# Side-chain swaps in a nanobody designed against the PH domain of human oxysterol-binding protein-related protein 9

Target PH domain: ASIMEGPLSKWTNVMKGWQYRWFVLDYNAGLLSYYTSKDKMMRGSRRGCVRLRGAVIGIDDEDDSTFTITVDQKTFHFQARDADEREKWIHALEETIL

Starting nanobody, numbered sequentially along the chain: QVQLQESGGGLVQAGGSLRLSCAASGTSISNYVAGWYRQAPGKERELVASITPGGSTDYADSVKGRFTISRDNAKNTVYLQMNSLKPEDTAVYYCAVANAALATSPRGKLYWGQGTQVTVSS

Co-folded model of the target and the binder:
């Protein structure tokens, strides 16, 4: 298959905090898309996306459920439900980046 | 060092309207995310409305259609227009701001006002 999908929380800003989103990683397109829900994804109503060309994955030593994607001088912060889910996402993202 | 001063709170009958103001000093907040929170006795503080530097707004479900957040960068001020007020809206209302560039990190800092009481009588 050419995609991976599932839930993650994405940091929006200090006022809204972590917001649950449904993510779709397209390996071939190098595109991480996110939707406010799985239903919105099924209807094609995308909230936003991150092009992964040139992206760098980061992790925090003290929090095994969070990771970052930095691209074009922007850093996006994500939180998985646990460390195992984070590792699945990081592995898939690294494969997609190259 | 940004300082925030809320005003416009008070006692109002249900169905009435109030306009809260949040005047900022010490720095321009034109590149800040701004928001209004409220805290009723015995409850946790909750975000009511927020506005980005670009003007994008978001609202709690409980106030959608009744409350409007706005900003006037020339006056360095953020507003909350509250219409169709209900007794459930009774709370201390707090203005908060964060530098938009820093707010995208979980380590970003919020600056808070001291609050203004809103009491909605039946």
């Amino acid at each position: 298959a050419s995609i991976m999908e599932g839930p993650l929380s994405k940091w929006t800003n200090v006022m809204k905090g972590w917001q649950y989103r449904w993510f779709v990683l397209d390996y071939n397109a190098g595109l991480l898309s996110y939707y406010t829900s799985k239903d919105k994804m099924m209807r094609g109503s995308r909230r936003g996306c991150v092009r992964l060309r040139g992206a760098v994955i980061g992790i925090d030593d003290e929090d095994d459920s969070t990771f970052t994607i930095t691209v074009d001088q922007k850093t996006f912060h994500f939180q998985a439900r646990d460390a195992d889910e984070r590792e699945k996402w990081i592995h898939a993202l690294e494969e997609t980046i190259l | 060092q940004v300082q925030l001063q809320e005003s416009g709170g008070g006692l109002v009958q249900a169905g009435g309207s109030l306009r809260l103001s949040c005047a900022a000093s010490g720095t321009s907040i034109s590149n800040y995310v701004a928001g209004w929170y409220r805290q009723a006795p015995g409850k946790e503080r909750e975000l009511v409305a927020s506005i980005t530097p670009g003007g994008s707004t978001d609202y709690a479900d409980s106030v959608k259609g009744r409350f409007t957040i706005s900003r006037d960068n020339a006056k360095n001020t953020v507003y909350l227009q509250m219409n169709s007020l209900k007794p459930e809206d009774t709370a201390v209302y707090y203005c908060a701001v964060a530098n938009a560039a820093l707010a995208t990190s979980p380590r970003g800092k919020l600056y808070w006002g001291q609050g203004t009481q809103v009491t909605v009588s039946s």

All structures and binding effects described here are computed, and none of these nanobodies has been made or assayed.

## p.Ala96Gly/p.Pro106Glu/p.Gly108Ser/p.Leu110Met

The first candidate combines the CDR3 swaps p.Ala96Gly/p.Pro106Glu/p.Gly108Ser/p.Leu110Met and is predicted to be very harmful. In the starting design, Pro106 rests against the target's Trp11, Trp18 and His77, while Leu110 covers target Val14 and Met15. Ala96 and Gly108 only graze Met15 and Val14, respectively. The candidate cannot be placed reliably on the target, so its own contacts are unknown. A charged glutamate may suit the aromatic patch poorly, but no single swap can be blamed. The starting design remains the current lead.

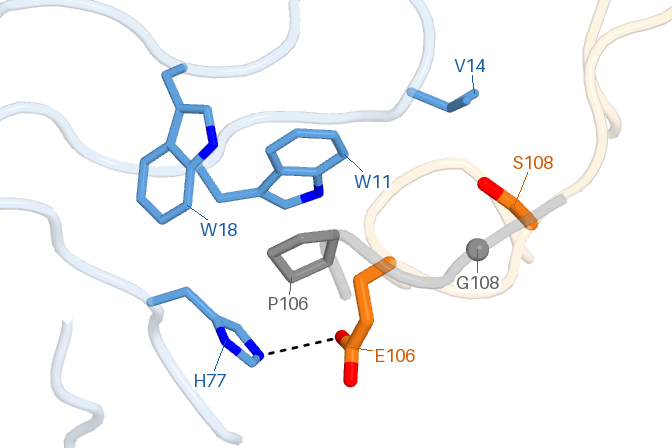
The p.Pro106Glu/p.Gly108Ser swaps near target Trp11, Val14, Trp18 and His77, with old side chains in gray, new ones in orange and target residues in blue. Only one of the repeated predictions is pictured each time, with dashes for its possible hydrogen bonds; the text follows the consensus of the predictions, so the two can differ.

## p.Val33Ile/p.Ala34Leu/p.Ser105Arg/p.Gly108Leu

With p.Val33Ile/p.Ala34Leu/p.Ser105Arg/p.Gly108Leu, the predicted effect is severely harmful. In the current lead, CDR1 residue Val33 sits against target Met15, which Ala34 just reaches. In CDR3, the main chain of Ser105 hydrogen-bonds to target Trp11. Every swap adds bulk, and no dependable binding mode emerges. Crowding is a plausible cause, though it cannot be traced to one position.

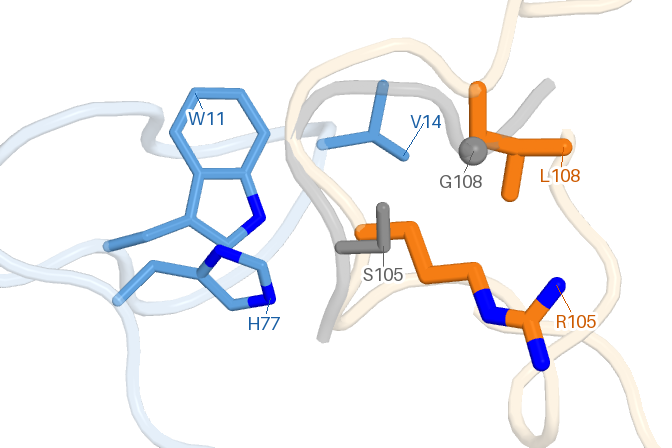
The p.Ser105Arg/p.Gly108Leu swaps with target Trp11, Val14 and His77.

## p.Asp58Gln/p.Ser105Ala

The pair p.Asp58Gln/p.Ser105Ala is predicted to be harmful. Asp58, in CDR2, lies against the target's Lys16 and forms a salt bridge with it, which neutral glutamine cannot do. Ser105 bonds to target Trp11 through its main chain, so alanine could in principle keep that link. The lost charge is therefore the likelier culprit, but the swaps are not separated and the candidate's placement is uncertain.

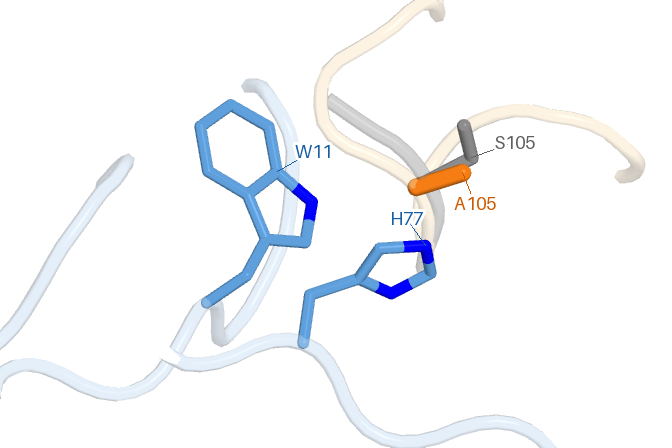
The p.Ser105Ala swap beside target Trp11 and His77.

## p.Pro106Tyr

On its own, p.Pro106Tyr is predicted to be highly harmful. Tyrosine might seem a natural partner for the target's Trp11, Trp18 and His77, yet the model no longer settles on a credible complex. Proline offers a compact nonpolar ring and also restricts the backbone. Tyrosine probably loses both the close fit and the restraint on CDR3.

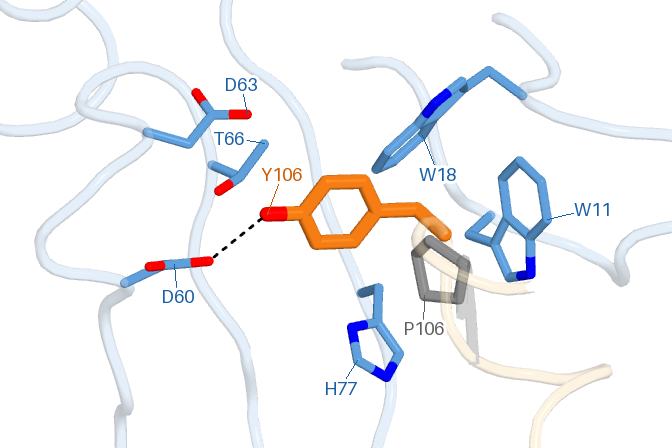
The p.Pro106Tyr swap among target residues including Trp11, Trp18, Asp60 and His77.

## p.Ala103Asp/p.Arg107Lys

Two CDR3 swaps, p.Ala103Asp/p.Arg107Lys, are together predicted to be helpful. Ala103 touches target Val14 and uses its main chain to hydrogen-bond with Trp11 and the Val14 backbone. Asp103 keeps these bonds, leans on target Asn13 and adds a side-chain hydrogen bond to the Val14 backbone. A short carboxylate is well suited to accepting a bond from an exposed loop amide.

Lys107 only brushes target Asp60, where Arg107 had a salt bridge. Elsewhere, the nanobody's Leu47 gains contact with target Lys16, and its Ala98 with Val14. The gains appear to outweigh the lost bridge, and this candidate becomes the current lead.

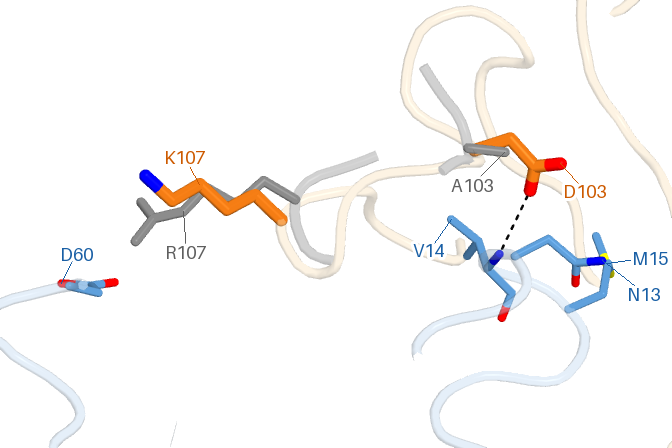
The p.Ala103Asp/p.Arg107Lys swaps with target Asn13, Val14, Met15 and Asp60.

## p.Asn99Arg/p.Ala101Glu/p.Thr104Asn/p.Ser105Asp

The next candidate, p.Asn99Arg/p.Ala101Glu/p.Thr104Asn/p.Ser105Asp, is predicted to be helpful. CDR3 positions 99 and 101 have no persistent target contact before or after. Thr104 only skims the target's Trp11 and His77, whereas Asn104 hydrogen-bonds through its side chain to the backbone of target Thr75, and through its main chain to His77. An amide is a good match for the free backbone groups of a strand.

Asp105 gives up the bond that Ser105 made to Trp11, while the nanobody's Lys107 now forms a salt bridge with target Asp60. Asn104 is the most visible contributor, although this comparison does not isolate it. All four swaps are carried forward.

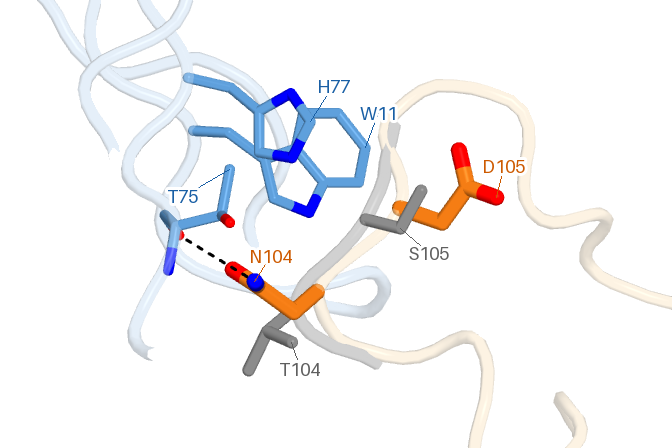
The p.Thr104Asn/p.Ser105Asp swaps beside target Trp11, Thr75 and His77.

## p.Asn104Val

A strongly harmful effect is predicted for p.Asn104Val. The hydrogen bonds to target Thr75 and His77 disappear, leaving only glancing contact with Trp11 and His77. Valine has no polar group to offer the Thr75 backbone, and its branched shape may also shift the main chain away from His77. Asn104 stays.

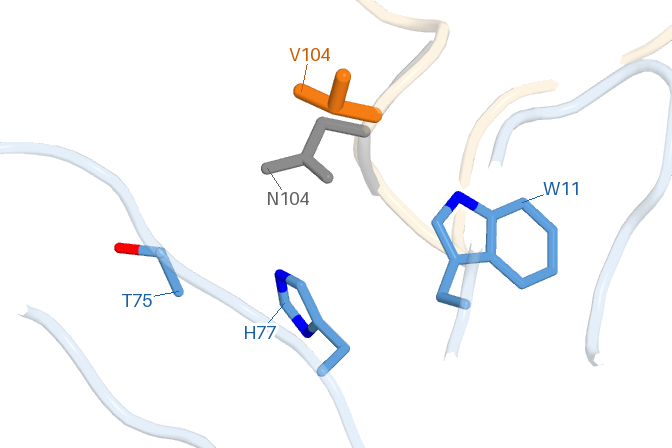
The p.Asn104Val swap with target Trp11, Thr75 and His77.

## p.Gly108Asp

The single swap p.Gly108Asp is predicted to be very harmful. Gly108 has only marginal contact with target Val14, yet replacing it leaves no trustworthy arrangement of the complex, so lost contacts do not explain the result. Glycine may permit a CDR3 turn that other residues resist, which would also fit the earlier candidates carrying serine or leucine here.

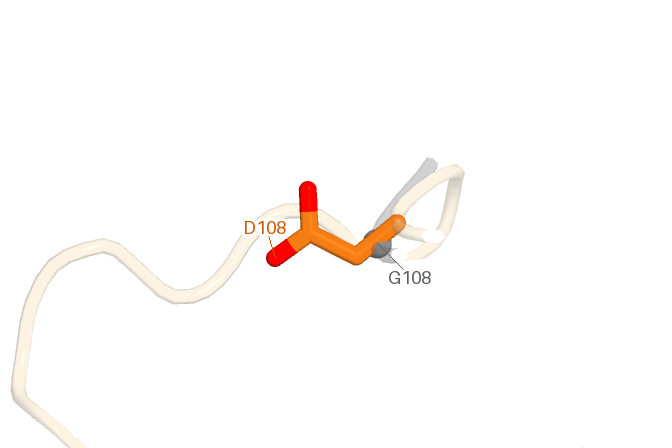
The p.Gly108Asp variant overlaid on the earlier design's pose, with no target residue near enough to be drawn.

## p.Gly35Lys/p.Asp105Asn/p.Gly108Lys/p.Leu110Ser

Combining p.Gly35Lys/p.Asp105Asn/p.Gly108Lys/p.Leu110Ser is predicted to be severely harmful. In the current lead, CDR1 residue Gly35 lies just within reach of target Met15, and Asp105 grazes Trp11. The candidate puts long, charged side chains in place of two glycines and shortens the residue that covers target Val14 and Met15. Its position on the target is unresolved. Losing Gly108 could be enough to account for this, so little can be concluded about the other swaps.

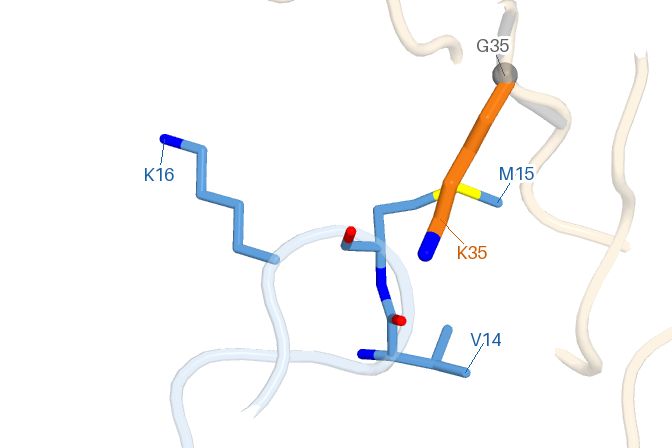
The p.Gly35Lys swap, overlaid on the earlier design's pose, near target Val14, Met15 and Lys16.

## p.Asp103Ala

Restoring alanine with p.Asp103Ala is predicted to be harmful. The main-chain bonds to target Trp11 and Val14 survive, but the side-chain bond to the Val14 backbone goes, as does the packing against Asn13 and Val14. The nanobody's Asn104 also loses its bonds to target Thr75 and His77, and Leu110 loses its contact with Met15. This isolates the value of Asp103 and suggests that it holds neighboring parts of CDR3 in position.

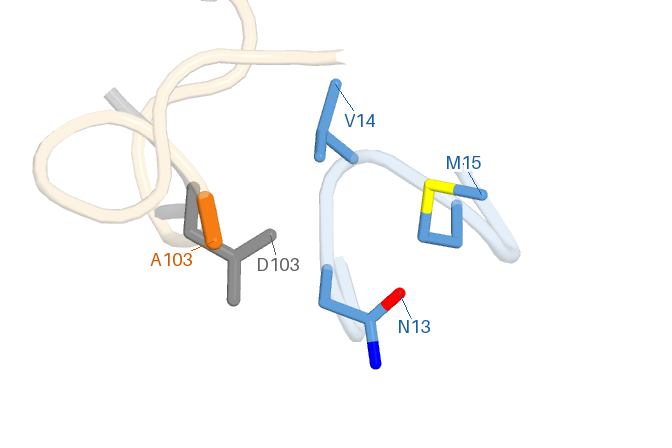
The p.Asp103Ala swap beside target Asn13, Val14 and Met15.

## p.Ser28Thr/p.Ala98Val/p.Asn104Asp/p.Asp105Ser

For p.Ser28Thr/p.Ala98Val/p.Asn104Asp/p.Asp105Ser, the net prediction is harmful. CDR1 position 28 makes no lasting target contact with either residue, and Val98 meets target Val14 as Ala98 does. Ser105 recovers the main-chain bond to target Trp11, but Asp104 loses the bonds to Thr75 and His77. Aspartate resembles asparagine in shape but lacks its side-chain donor, which may be what the Thr75 backbone requires. The other swaps could also contribute, and none is kept.

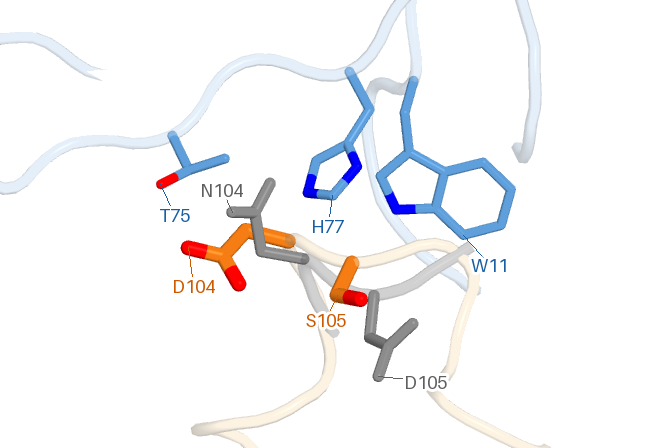
The p.Asn104Asp/p.Asp105Ser swaps with target Trp11, Thr75 and His77.

## p.Pro106Gly

Removing the ring with p.Pro106Gly is predicted to be highly harmful. Glycine leaves no side chain to lie against the target's Trp11, Trp18 and His77, and no convincing complex is obtained. Since both a larger and a smaller residue fare badly here, the site appears to depend on proline's particular shape and stiffness.

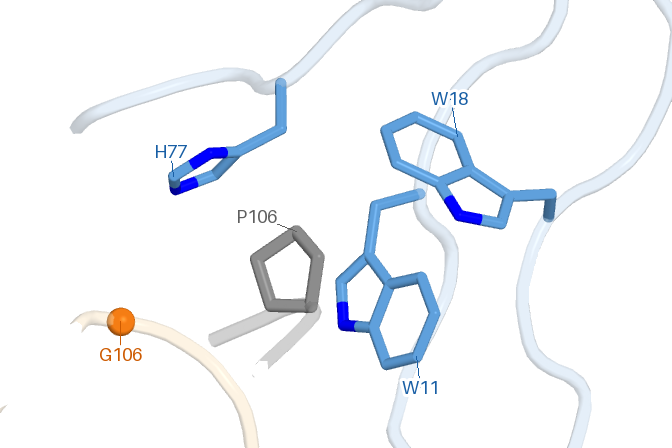
The p.Pro106Gly variant overlaid on the earlier design's pose, with target Trp11, Trp18 and His77.

## p.Asp103Ala/p.Asn104Thr

Returning two positions to their starting residues, p.Asp103Ala/p.Asn104Thr, is predicted to be harmful. Ala103 retains only its main-chain bonds to target Trp11 and Val14. Thr104 bonds through its main chain to Trp11, in place of asparagine's links to Thr75 and His77, so its hydroxyl does not seem to stand in for the amide. Because p.Asp103Ala is unfavorable alone, threonine's share of the loss is unclear.

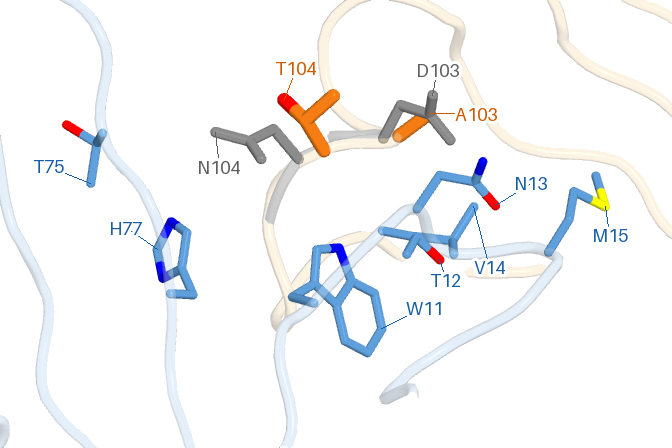
The p.Asp103Ala/p.Asn104Thr swaps among target residues including Trp11, Asn13, Val14, Thr75 and His77.

## p.Leu110Lys

The CDR3 swap p.Leu110Lys is predicted to be helpful. Leucine makes only nonpolar contact with target Val14 and Met15. Lysine still lies along Met15 and now hydrogen-bonds to the Val14 backbone. Its methylene chain probably supplies much of leucine's packing, while its terminal amine can reach a backbone carbonyl. This candidate takes over as the current lead.

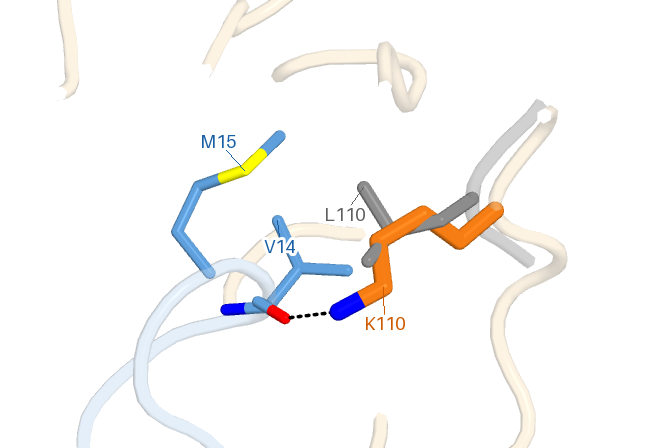
The p.Leu110Lys swap beside target Val14 and Met15.

## p.Asn104Gly

Deleting a side chain with p.Asn104Gly is predicted to be harmful. Gly104 makes only faint contact with target Trp11 and His77. The bond to Thr75 is lost, and so is the main-chain bond to His77, which glycine could in principle form. As with valine, threonine and aspartate, this suggests that asparagine's grip on Thr75 is what aligns the main chain with His77.

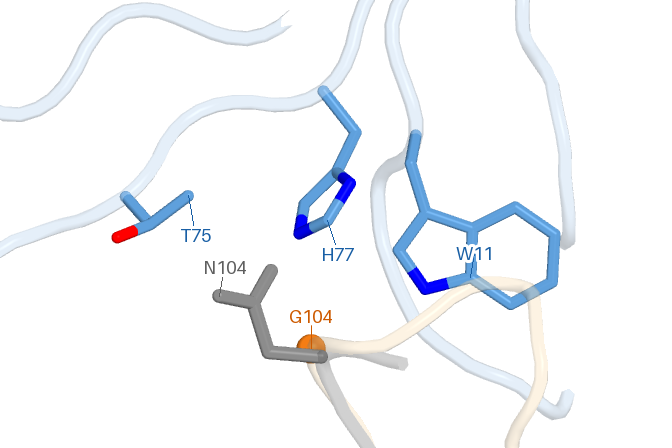
The p.Asn104Gly swap with target Trp11, Thr75 and His77.

## p.Asp103Ala/p.Lys107Arg

The double reversion p.Asp103Ala/p.Lys107Arg is predicted to be very harmful. Ala103 keeps its main-chain bonds and touches target Val14, but loses the Asn13 contact and the side-chain bond to the Val14 backbone. Arg107 has no stable target contact, whereas Lys107 pairs with Asp60. Arginine does form that salt bridge in the starting design, so the pairing probably depends on the surrounding loop as well as on charge. The current lead is unchanged.

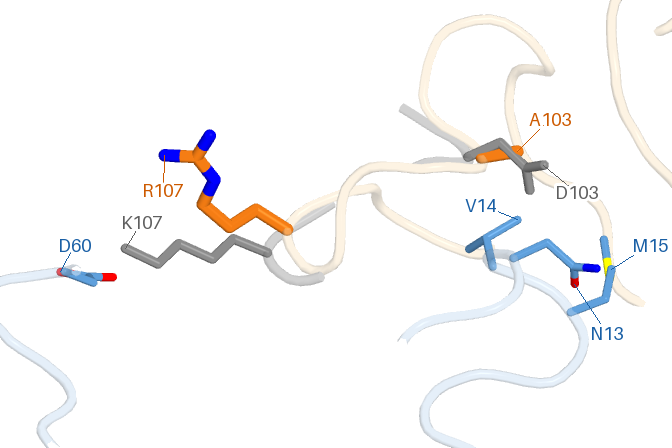
The p.Asp103Ala/p.Lys107Arg swaps with target Asn13, Val14, Met15 and Asp60.

## The resulting design

The best design carries p.Asn99Arg/p.Ala101Glu/p.Ala103Asp/p.Thr104Asn/p.Ser105Asp/p.Arg107Lys/p.Leu110Lys, all in CDR3. It is predicted to be a large improvement on the starting nanobody, and its interface is modelled with moderate confidence.

Final nanobody: QVQLQESGGGLVQAGGSLRLSCAASGTSISNYVAGWYRQAPGKERELVASITPGGSTDYADSVKGRFTISRDNAKNTVYLQMNSLKPEDTAVYYCAVARAELDNDPKGKKYWGQGTQVTVSS

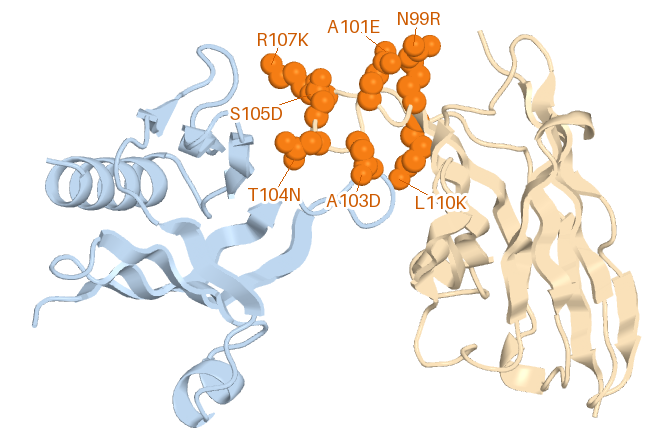
The final complex, with the target in pale blue, the nanobody in pale orange and side chains that differ from the start as orange spheres.

## What the target favors

The predictions favor a binder that encloses the target loop from Asn13 to Lys16 and bonds to its backbone. The nanobody's Val33, Tyr37, Leu47 and Ser50 surround target Met15, with Tyr37 also bonding to its main chain, and Ala98 contacts Val14. A short carboxylate at binder position 103 and a long, amine-tipped side chain at 110 are preferred for engaging the Val14 backbone.

On the target's strands, the models favor compact, rigid proline at binder position 106, against Trp11, Trp18 and His77. At 104 they favor asparagine, which bonds to the Thr75 backbone and His77. Complementary charges complete the interface, with binder Asp58 facing target Lys16 and binder Lys107 facing Asp60, although neither is tested alone. The individual value of binder Arg99, Glu101 and Asp105 is unresolved.

The predictions argue against replacing the nanobody's Pro106, trimming Asp103 to alanine or removing the amide at 104. They also disfavor adding a side chain at Gly108, which hardly meets the target but probably lets CDR3 take the shape these contacts require.